The target is heptaprenylglyceryl phosphate synthase from Staphylococcaceae.

Target sequence: MLSDVKHIFKLDPAKEISDEHLERLAESKTDLIVVGGTDNVTEDNVLDLLARVRRFSIPLALEISNTESVIGGFDHYFIPVVFNTTNIKYHNGLLVEALQEFHDIIDYDEVSILPYIILNEECKAFNKAECYLPDEETLTSLVNMIDKLYESKYLYIECSGTLIDVDTLKHIHSQLKNSHLIYGGGIKNREEFKERKPFANTLVVGNSIYDDFTQALKTTNEVE

Starting minibinder sequence: SEEQEALDKRDEEAIISLLRLMKNSKDYQLIVATTKEYIELAASNPRAVAFLNKILAKYERKAQ

The predicted pose of the binder on its target:
Amino acid sequence: MLSDVKHIFKLDPAKEISDEHLERLAESKTDLIVVGGTDNVTEDNVLDLLARVRRFSIPLALEISNTESVIGGFDHYFIPVVFNTTNIKYHNGLLVEALQEFHDIIDYDEVSILPYIILNEECKAFNKAECYLPDEETLTSLVNMIDKLYESKYLYIECSGTLIDVDTLKHIHSQLKNSHLIYGGGIKNREEFKERKPFANTLVVGNSIYDDFTQALKTTNEVE
Amino acid sequence: SEEQEALDKRDEEAIISLLRLMKNSKDYQLIVATTKEYIELAASNPRAVAFLNKILAKYERKAQ
Repeated sequence: MLSDVKHIFKLDPAKEISDEHLERLAESKTDLIVVGGTDNVTEDNVLDLLARVRRFSIPLALEISNTESVIGGFDHYFIPVVFNTTNIKYHNGLLVEALQEFHDIIDYDEVSILPYIILNEECKAFNKAECYLPDEETLTSLVNMIDKLYESKYLYIECSGTLIDVDTLKHIHSQLKNSHLIYGGGIKNREEFKERKPFANTLVVGNSIYDDFTQALKTTNEVE
Repeated sequence: SEEQEALDKRDEEAIISLLRLMKNSKDYQLIVATTKEYIELAASNPRAVAFLNKILAKYERKAQ
């Protein structure tokens, strides 16, 4: 699903976006729109956003945060699996529940696991998933476990609300042999995107869509 | 365009109705039939037809 994806706009179904802005995102050079959020993600707001975006041809995926908001019509579905949590519920517990609920209708060709390491202890996702902040040795071990022992297709580094420094991202990138590296958090403009582009396979632009739409849109100027 | 946007708004309720049917029903033949009906209703809107045809193709496979 993500092998050719360099740029993602992530849309939170609980947040408002105008039809004009939505059209500009959908017709931009972004490779994929992902629908997903941490709070207040409901069947109704996911459905409303899907219906508005589906009028465009851009590929569209749902990042699943709860089973109640899962609806058909997306091209792909991502299931977060948090690796730096103290609560098995947020590691694989919710995944097991989802598979039990949807086992009759699930198409495994359109579903992927997203291993997450969440590195901003002040963000909603970190606290909701009951994460711990790894020290450098623990982070290296988590990355190696995901990449080399699990041989995971993906690794998602999440810093929501803050921006990872380039040297940290570069270091994580240099450790990987197998995993497609996805980074999200704090990218606000073209320059921040460009600086991190060499050190991730995919960069995700989310919150800045709502904070400064024009600058968020300019991040697509670096997609080639 | 304003014309294409007006068509999309007209057809949005039918698309929402189909998506709810897909979530709440395992009757794939009903989903196929409903999708075909909505394709006819939305025939003047190429964006709606493109999406509905994708849904139709998926559920025709599931119904076999």

Every structure described here, like every shift in binding, is a computational prediction that no measurement has confirmed.

Round 1 changes the binder's Asn24 to Tyr, in helix 1. The starting design cannot be placed reliably on the target, so no contacts can be assigned to the asparagine. The change is predicted to strengthen binding. The binder now takes up a defined position, with Tyr24 lying against the target's Glu43 and hydrogen bonding to it. Tyrosine probably suits this spot because its ring can cover the glutamate's carbon chain while its hydroxyl offers a hydrogen bond. This variant becomes the template, the best design so far and the one on which further changes are made.

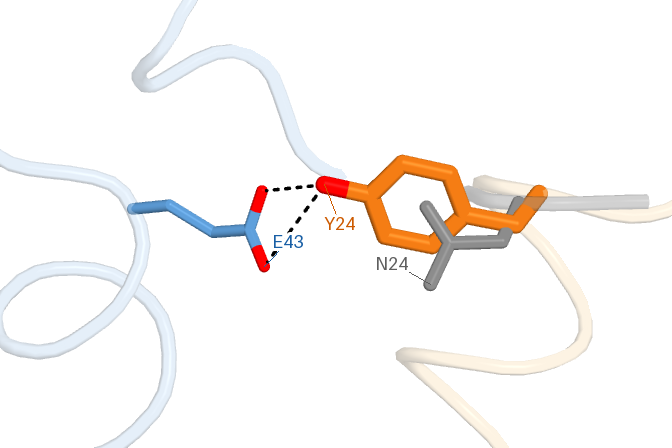
Binder Asn24 to Tyr beside target Glu43, with the old side chain in gray, the new one in orange and the target in blue. Throughout, dashed lines are the polar contacts of just the one model drawn; the text goes by what most predictions agree on, which may be fewer bonds.

Round 2 changes Ile16 to Glu in the same binder helix, where the isoleucine rests against the target's Leu47 and Ala51. The modelled interface deteriorates sharply, and the binder no longer has a dependable placement. A likely reason is that a carboxylate pressed onto this nonpolar patch must shed water without gaining a polar partner. The template keeps Ile16.

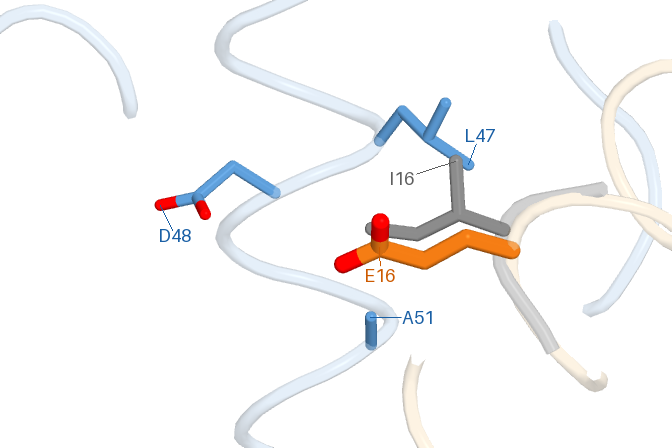
Binder Ile16 to Glu, with target Leu47, Asp48 and Ala51.

Round 3 moves to helix 3 of the binder and changes Arg47 to Asp. The arginine forms salt bridges with the target's Glu23 and Glu27 and leans on its Arg55 and Phe56. Reversing the charge is computed to be unfavorable. The resulting complex is too uncertain for new contacts to be read, but an aspartate would plausibly be repelled by the glutamates that paired with the arginine. The change is dropped.

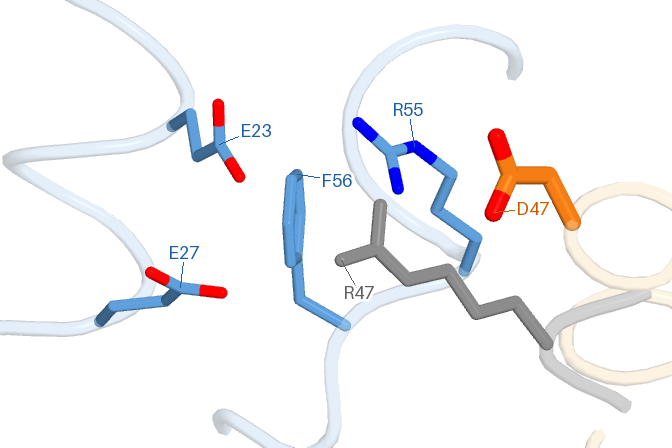
Binder Arg47 to Asp, with target Glu23, Glu27, Arg55 and Phe56.

Round 4 changes Lys23 to Arg in helix 1 of the binder. This lysine runs along the target's Glu43, forms a salt bridge with it, and hydrogen bonds to the target backbone at Glu68 and Val70. Arginine is predicted to weaken binding, and no well-defined complex emerges. Since the positive charge is preserved, the difficulty is probably shape: a broad, flat guanidinium group may not fit where a compact ammonium group reaches several acceptors at once. Lys23 stays.

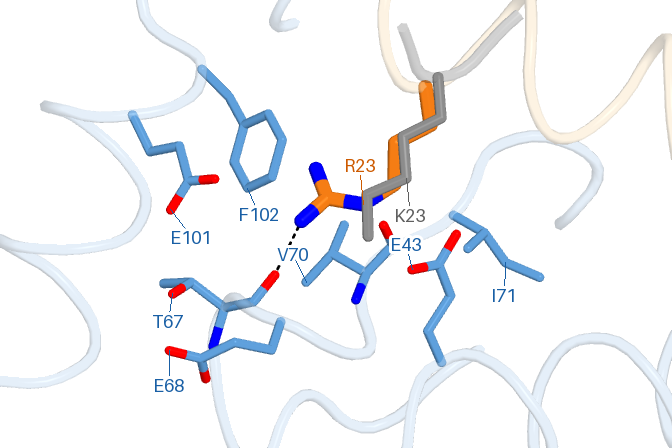
Binder Lys23 to Arg, with nearby target residues including Glu43, Glu68 and Val70.

Round 5 combines two binder changes, Glu12 to Gln and Lys23 to Leu. Glu12 only grazes the target's Asp48, Ala51 and Arg52, while Lys23 ties into the target's Glu43 and the backbone of Glu68 and Val70. Together the changes are computed to be strongly unfavorable, leaving the binder's position unresolved. Leucine can make none of the lysine's polar bonds, which offers one explanation, although this round cannot separate its effect from that of Gln12. Neither change is kept.

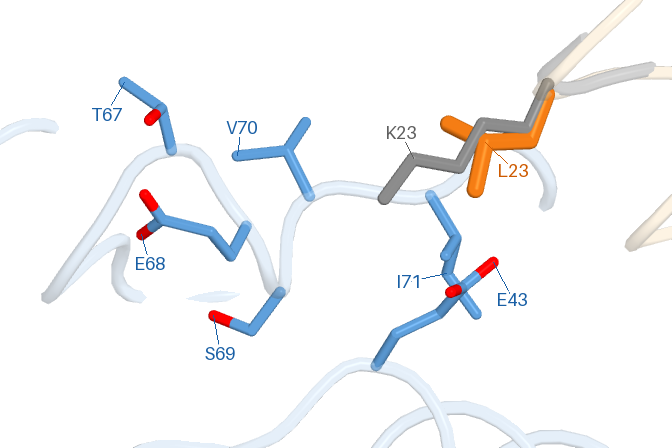
Binder Lys23 to Leu, with target Glu43 and the stretch from Thr67 to Ile71.

Round 6 changes the binder's Arg47 to Ala, at the position that pairs with the target's Glu23 and Glu27 and touches its Arg55 and Phe56. The modelled interface improves greatly. Ala47 sits against the target's Phe56 and Ser57, and the backbone of the neighboring binder residue, Ala48, gains a hydrogen bond to the backbone of the target's Arg54. Elsewhere, the binder's Glu12 settles onto the target's Ala51 and Arg52, and the binder's Lys54 is no longer close to the like charge of the target's Arg54.

A small, neutral side chain seems to let the binder seat more closely, which may be worth more than the salt bridges given up. Aspartate is also short, but it brings a negative charge to an acidic neighborhood. Ala47 joins Tyr24 in the template.

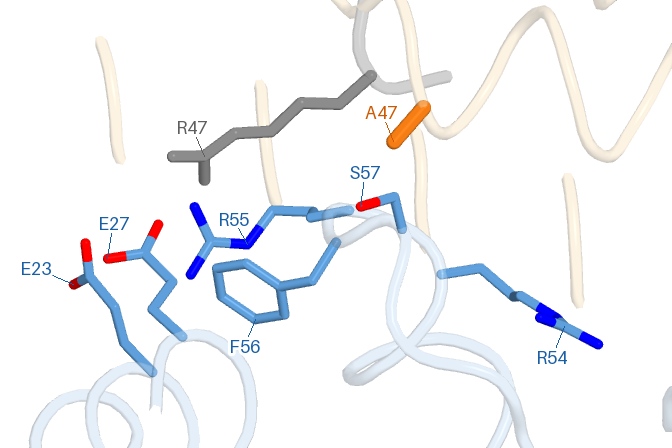
Binder Arg47 to Ala, with target Glu23, Glu27 and Arg54 through Ser57.

Round 7 changes the binder's Lys23 to Met. In the new template the lysine still engages the target's Glu43 and the backbone of Glu68 and Val70. Methionine is predicted to weaken binding severely, and the model gives no trustworthy arrangement of the two proteins. Methionine resembles lysine in length and flexibility but has neither its charge nor its hydrogen bond donors, which suggests that filling the space is not enough. The template is unchanged.

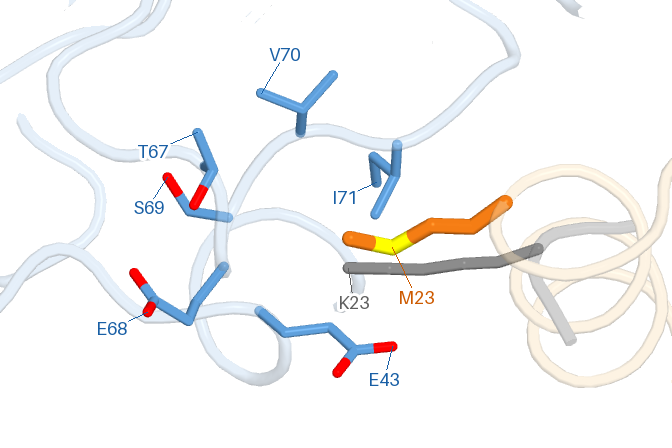
Binder Lys23 to Met, with target Glu43 and Thr67 through Ile71.

Round 8 changes Asp8 to Glu, early in the binder's first helix. The aspartate lies against the target's Arg55 and forms a salt bridge with it. Predicted binding stays about the same. Glutamate makes the same contacts, so the flexible arginine apparently accommodates a partner longer by one methylene group. The template retains Asp8.

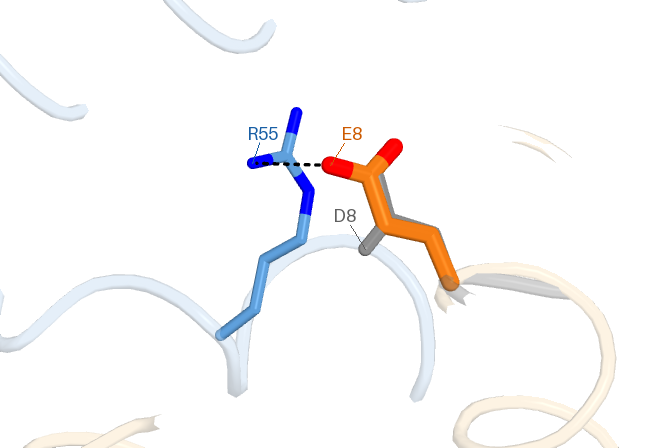
Binder Asp8 to Glu, with target Arg55.

Round 9 changes the adjacent binder residue, Lys9 to Tyr. The lysine has mixed surroundings, with a salt bridge to the target's Asp19 and the positive charge of the target's Arg52 close by. This substitution is computed to be unfavorable. Tyr9 finds no lasting contact with the target, and the backbone hydrogen bond between binder Ala48 and target Arg54 also disappears. Those losses probably outweigh any relief from charge repulsion, and Lys9 remains.

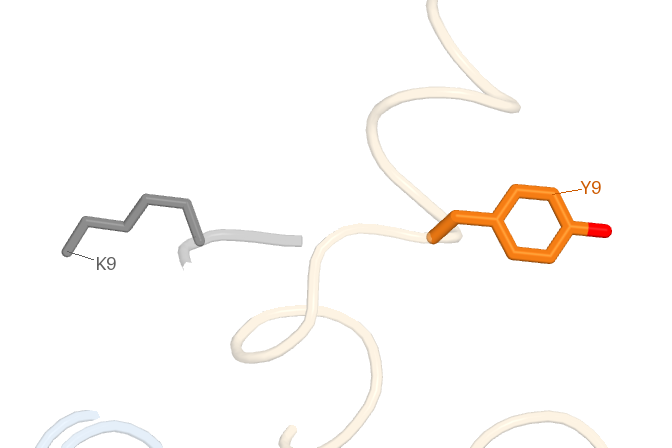
Binder Lys9 to Tyr, with the earlier binder superimposed on the new pose and no target residue near enough to draw.

Round 10 makes two changes in helix 1 of the binder, Asp8 to Gln and Leu19 to Val. Asp8 pairs with the target's Arg55, and Leu19 contacts the target's Leu47 and Leu50. The pair is predicted to strengthen binding. Gln8 gives up the salt bridge but stays against Arg55 and adds a hydrogen bond to the target's Asp19. Val19 keeps both leucine contacts and also meets the target's Ile71. The gain could come from the new hydrogen bond, from a snugger nonpolar fit, or from both, since neither change is tested alone. Both enter the template.

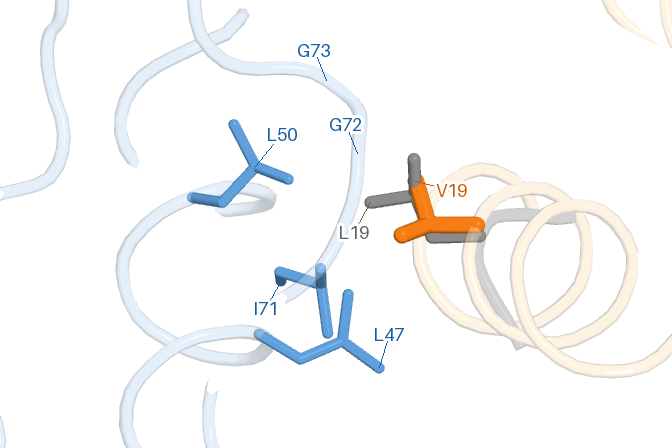
Binder Leu19 to Val, with target Leu47, Leu50, Ile71, Gly72 and Gly73.

Round 11 changes Phe51 to Trp in helix 3 of the binder, where the phenyl ring lies on the target's Arg54 and Gly73. The change is computed to be roughly neutral. Tryptophan preserves both contacts and adds a hydrogen bond to the backbone of Gly73. An extra hydrogen bond need not pay, perhaps because the groups involved would otherwise bond to water. The template keeps Phe51.

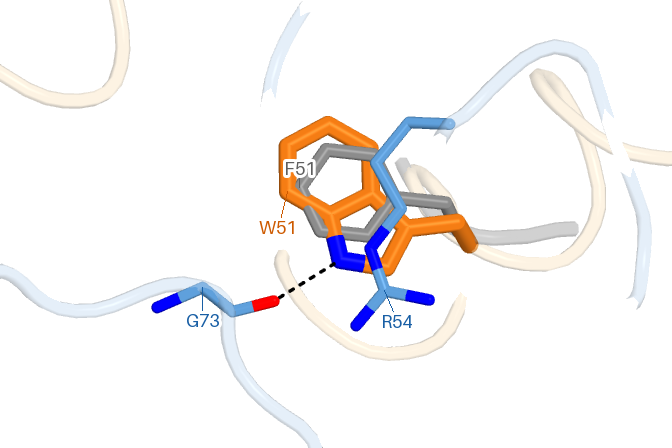
Binder Phe51 to Trp, with target Arg54 and Gly73.

Round 12 changes the binder's Ile16 to Met, opposite the target's Leu47 and Ala51. The modelled interface is about as good as before, with methionine covering the same residues that isoleucine does. Set beside the glutamate of round 2, this suggests that the position needs nonpolar character more than one exact shape. Ile16 stays in the template.

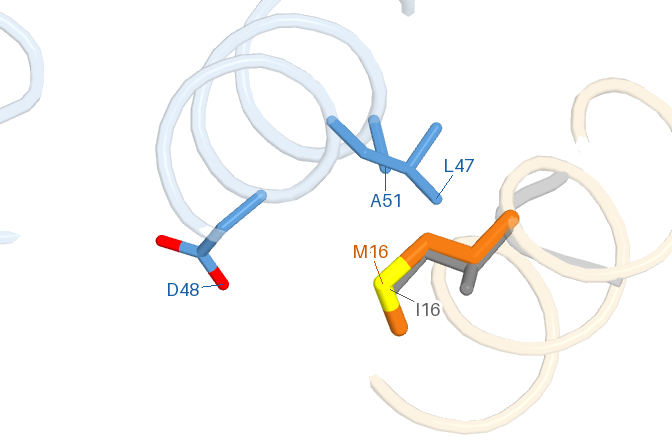
Binder Ile16 to Met, with target Leu47, Asp48 and Ala51.

Round 13 changes the binder's Phe51 to Leu, replacing the ring that rests on the target's Arg54 and Gly73. Leucine is predicted to weaken binding by a wide margin. It still touches both residues, but contacts shift elsewhere. The binder's Gln8 loses its hydrogen bond to target Asp19, and its Val19 parts from target Leu50. Meanwhile the binder's Lys23 and Lys58 pick up contacts with target Ile105, and its Glu12 moves away from the like charge of target Asp19.

The local contacts do not explain so large an effect. Because phenylalanine and tryptophan both serve, a reasonable inference is that a flat aromatic face here helps set how the whole binder sits. Phe51 is retained.

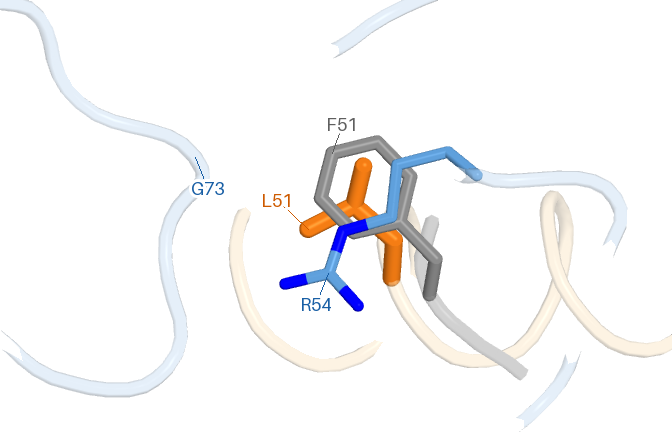
Binder Phe51 to Leu, with target Arg54 and Gly73.

Round 14 changes Lys26 to Ile in a binder loop, where the lysine only brushes the target's Asp104. There is essentially no effect on predicted binding. Ile26 makes no persistent contact with the target, so this position probably lies too far out on the rim to matter much. The change is not carried forward.

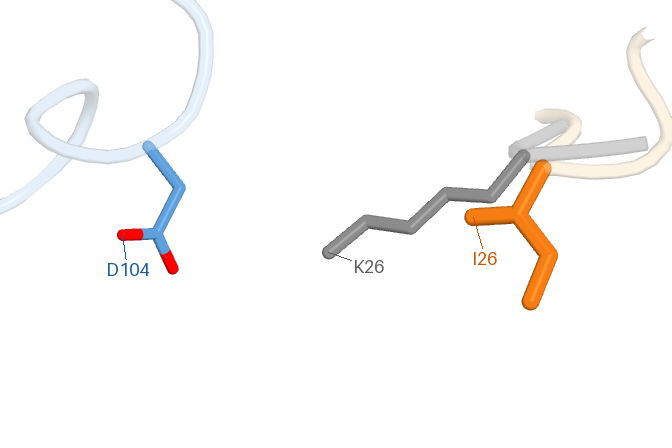
Binder Lys26 to Ile, with target Asp104.

Round 15 changes the binder's Lys23 to Tyr, at the site formed by the target's Glu43 and the backbone of Glu68 and Val70. Here the modelled interface deteriorates markedly. Tyr23 makes only glancing contact with Glu43 and Val70, and the binder's Tyr24 loses both its hydrogen bond and its packing with Glu43. The bulky, uncharged ring appears unable to stand in for the ammonium group, and it may dislodge its neighbor as well. The template keeps Lys23.

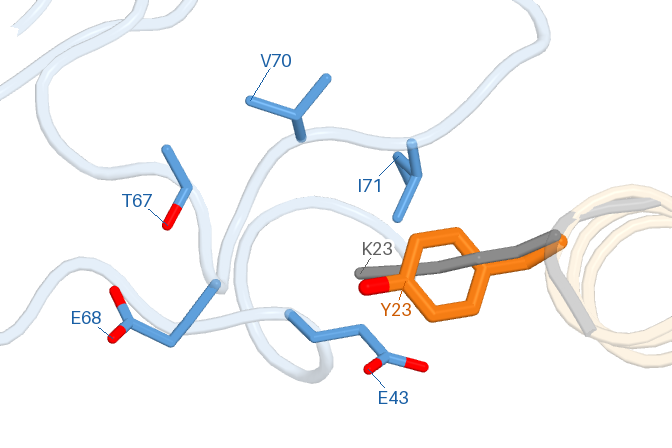
Binder Lys23 to Tyr, with target Glu43, Thr67, Glu68, Val70 and Ile71.

Round 16 pairs Lys23 to Leu with Asn45 to Gln in the binder. Lys23 holds the target's Glu43 and the backbone of Glu68 and Val70, while Asn45, in a loop, sits against the target's Arg55. The combination is computed to be unfavorable. Leu23 still lies against Glu43 but forms neither the salt bridge nor the backbone hydrogen bonds, and Gln45 scarcely reaches Arg55. The missing lysine bonds fit the pattern at position 23, though either change could contribute. Neither is adopted.

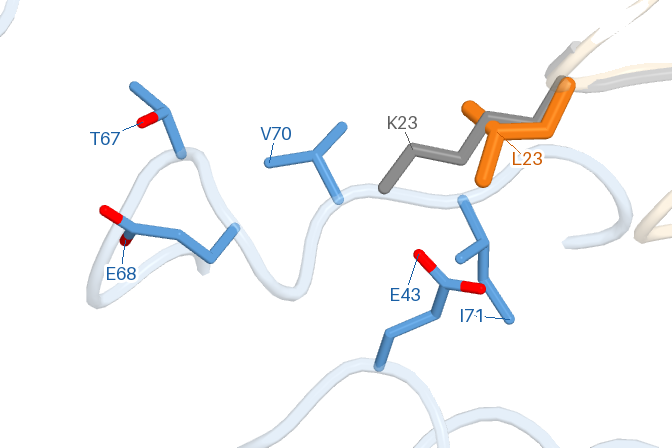
Binder Lys23 to Leu, with target Glu43, Thr67, Glu68, Val70 and Ile71.

The best design overall is the template from round 10, which carries Asp8 to Gln, Leu19 to Val, Asn24 to Tyr and Arg47 to Ala. It is predicted to bind far more strongly than the starting design, and its interface is modelled with confidence.

Final minibinder sequence: SEEQEALQKRDEEAIISLVRLMKYSKDYQLIVATTKEYIELAASNPAAVAFLNKILAKYERKAQ

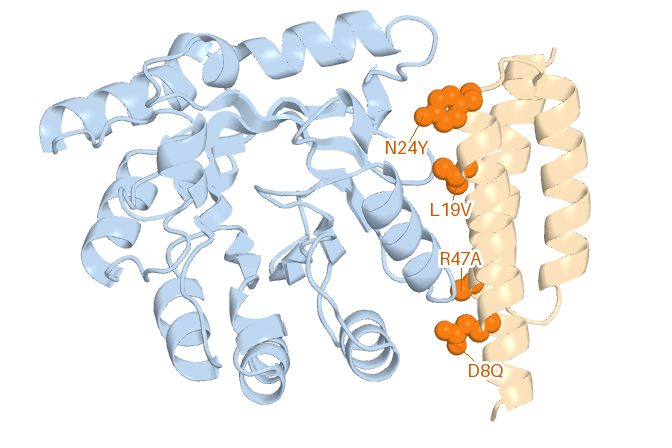
The whole final complex, with the target in pale blue, the binder in pale orange and the side chains that differ from the start as orange spheres.

For this target, the predictions favor a binder whose first helix lays nonpolar side chains over the target's Leu47, Leu50, Ala51 and Ile71. The binder's Ile15, Ile16 and Val19 do this, with its Met22 on the target's Gly72, and methionine serves about equally at position 16. Beside that patch, the binder's Arg20, Lys23 and Tyr24 gather around the target's Glu43. Tyrosine is favored over asparagine at position 24, and lysine is favored over every replacement tried at position 23, probably because it combines a salt bridge with hydrogen bonds to the target backbone. Toward the other end of the helix, Gln8, favored in company with Val19, reaches the target's Asp19 and Arg55, and lysine is preferred to tyrosine at binder position 9.

On the binder's third helix, the predictions favor a small, neutral residue at position 47, which appears to let the two backbones meet, and an aromatic ring at position 51 over the target's Arg54 and Gly73. The binder's Lys54 and Lys58 add salt bridges to the target's Asp75 and Glu110, although no round tests their worth. The binder changes that the predictions argue against are a negative charge at position 16 or 47, a return to the long arginine at 47, leucine in place of the ring at 51, and giving up the lysine at 23, even for arginine.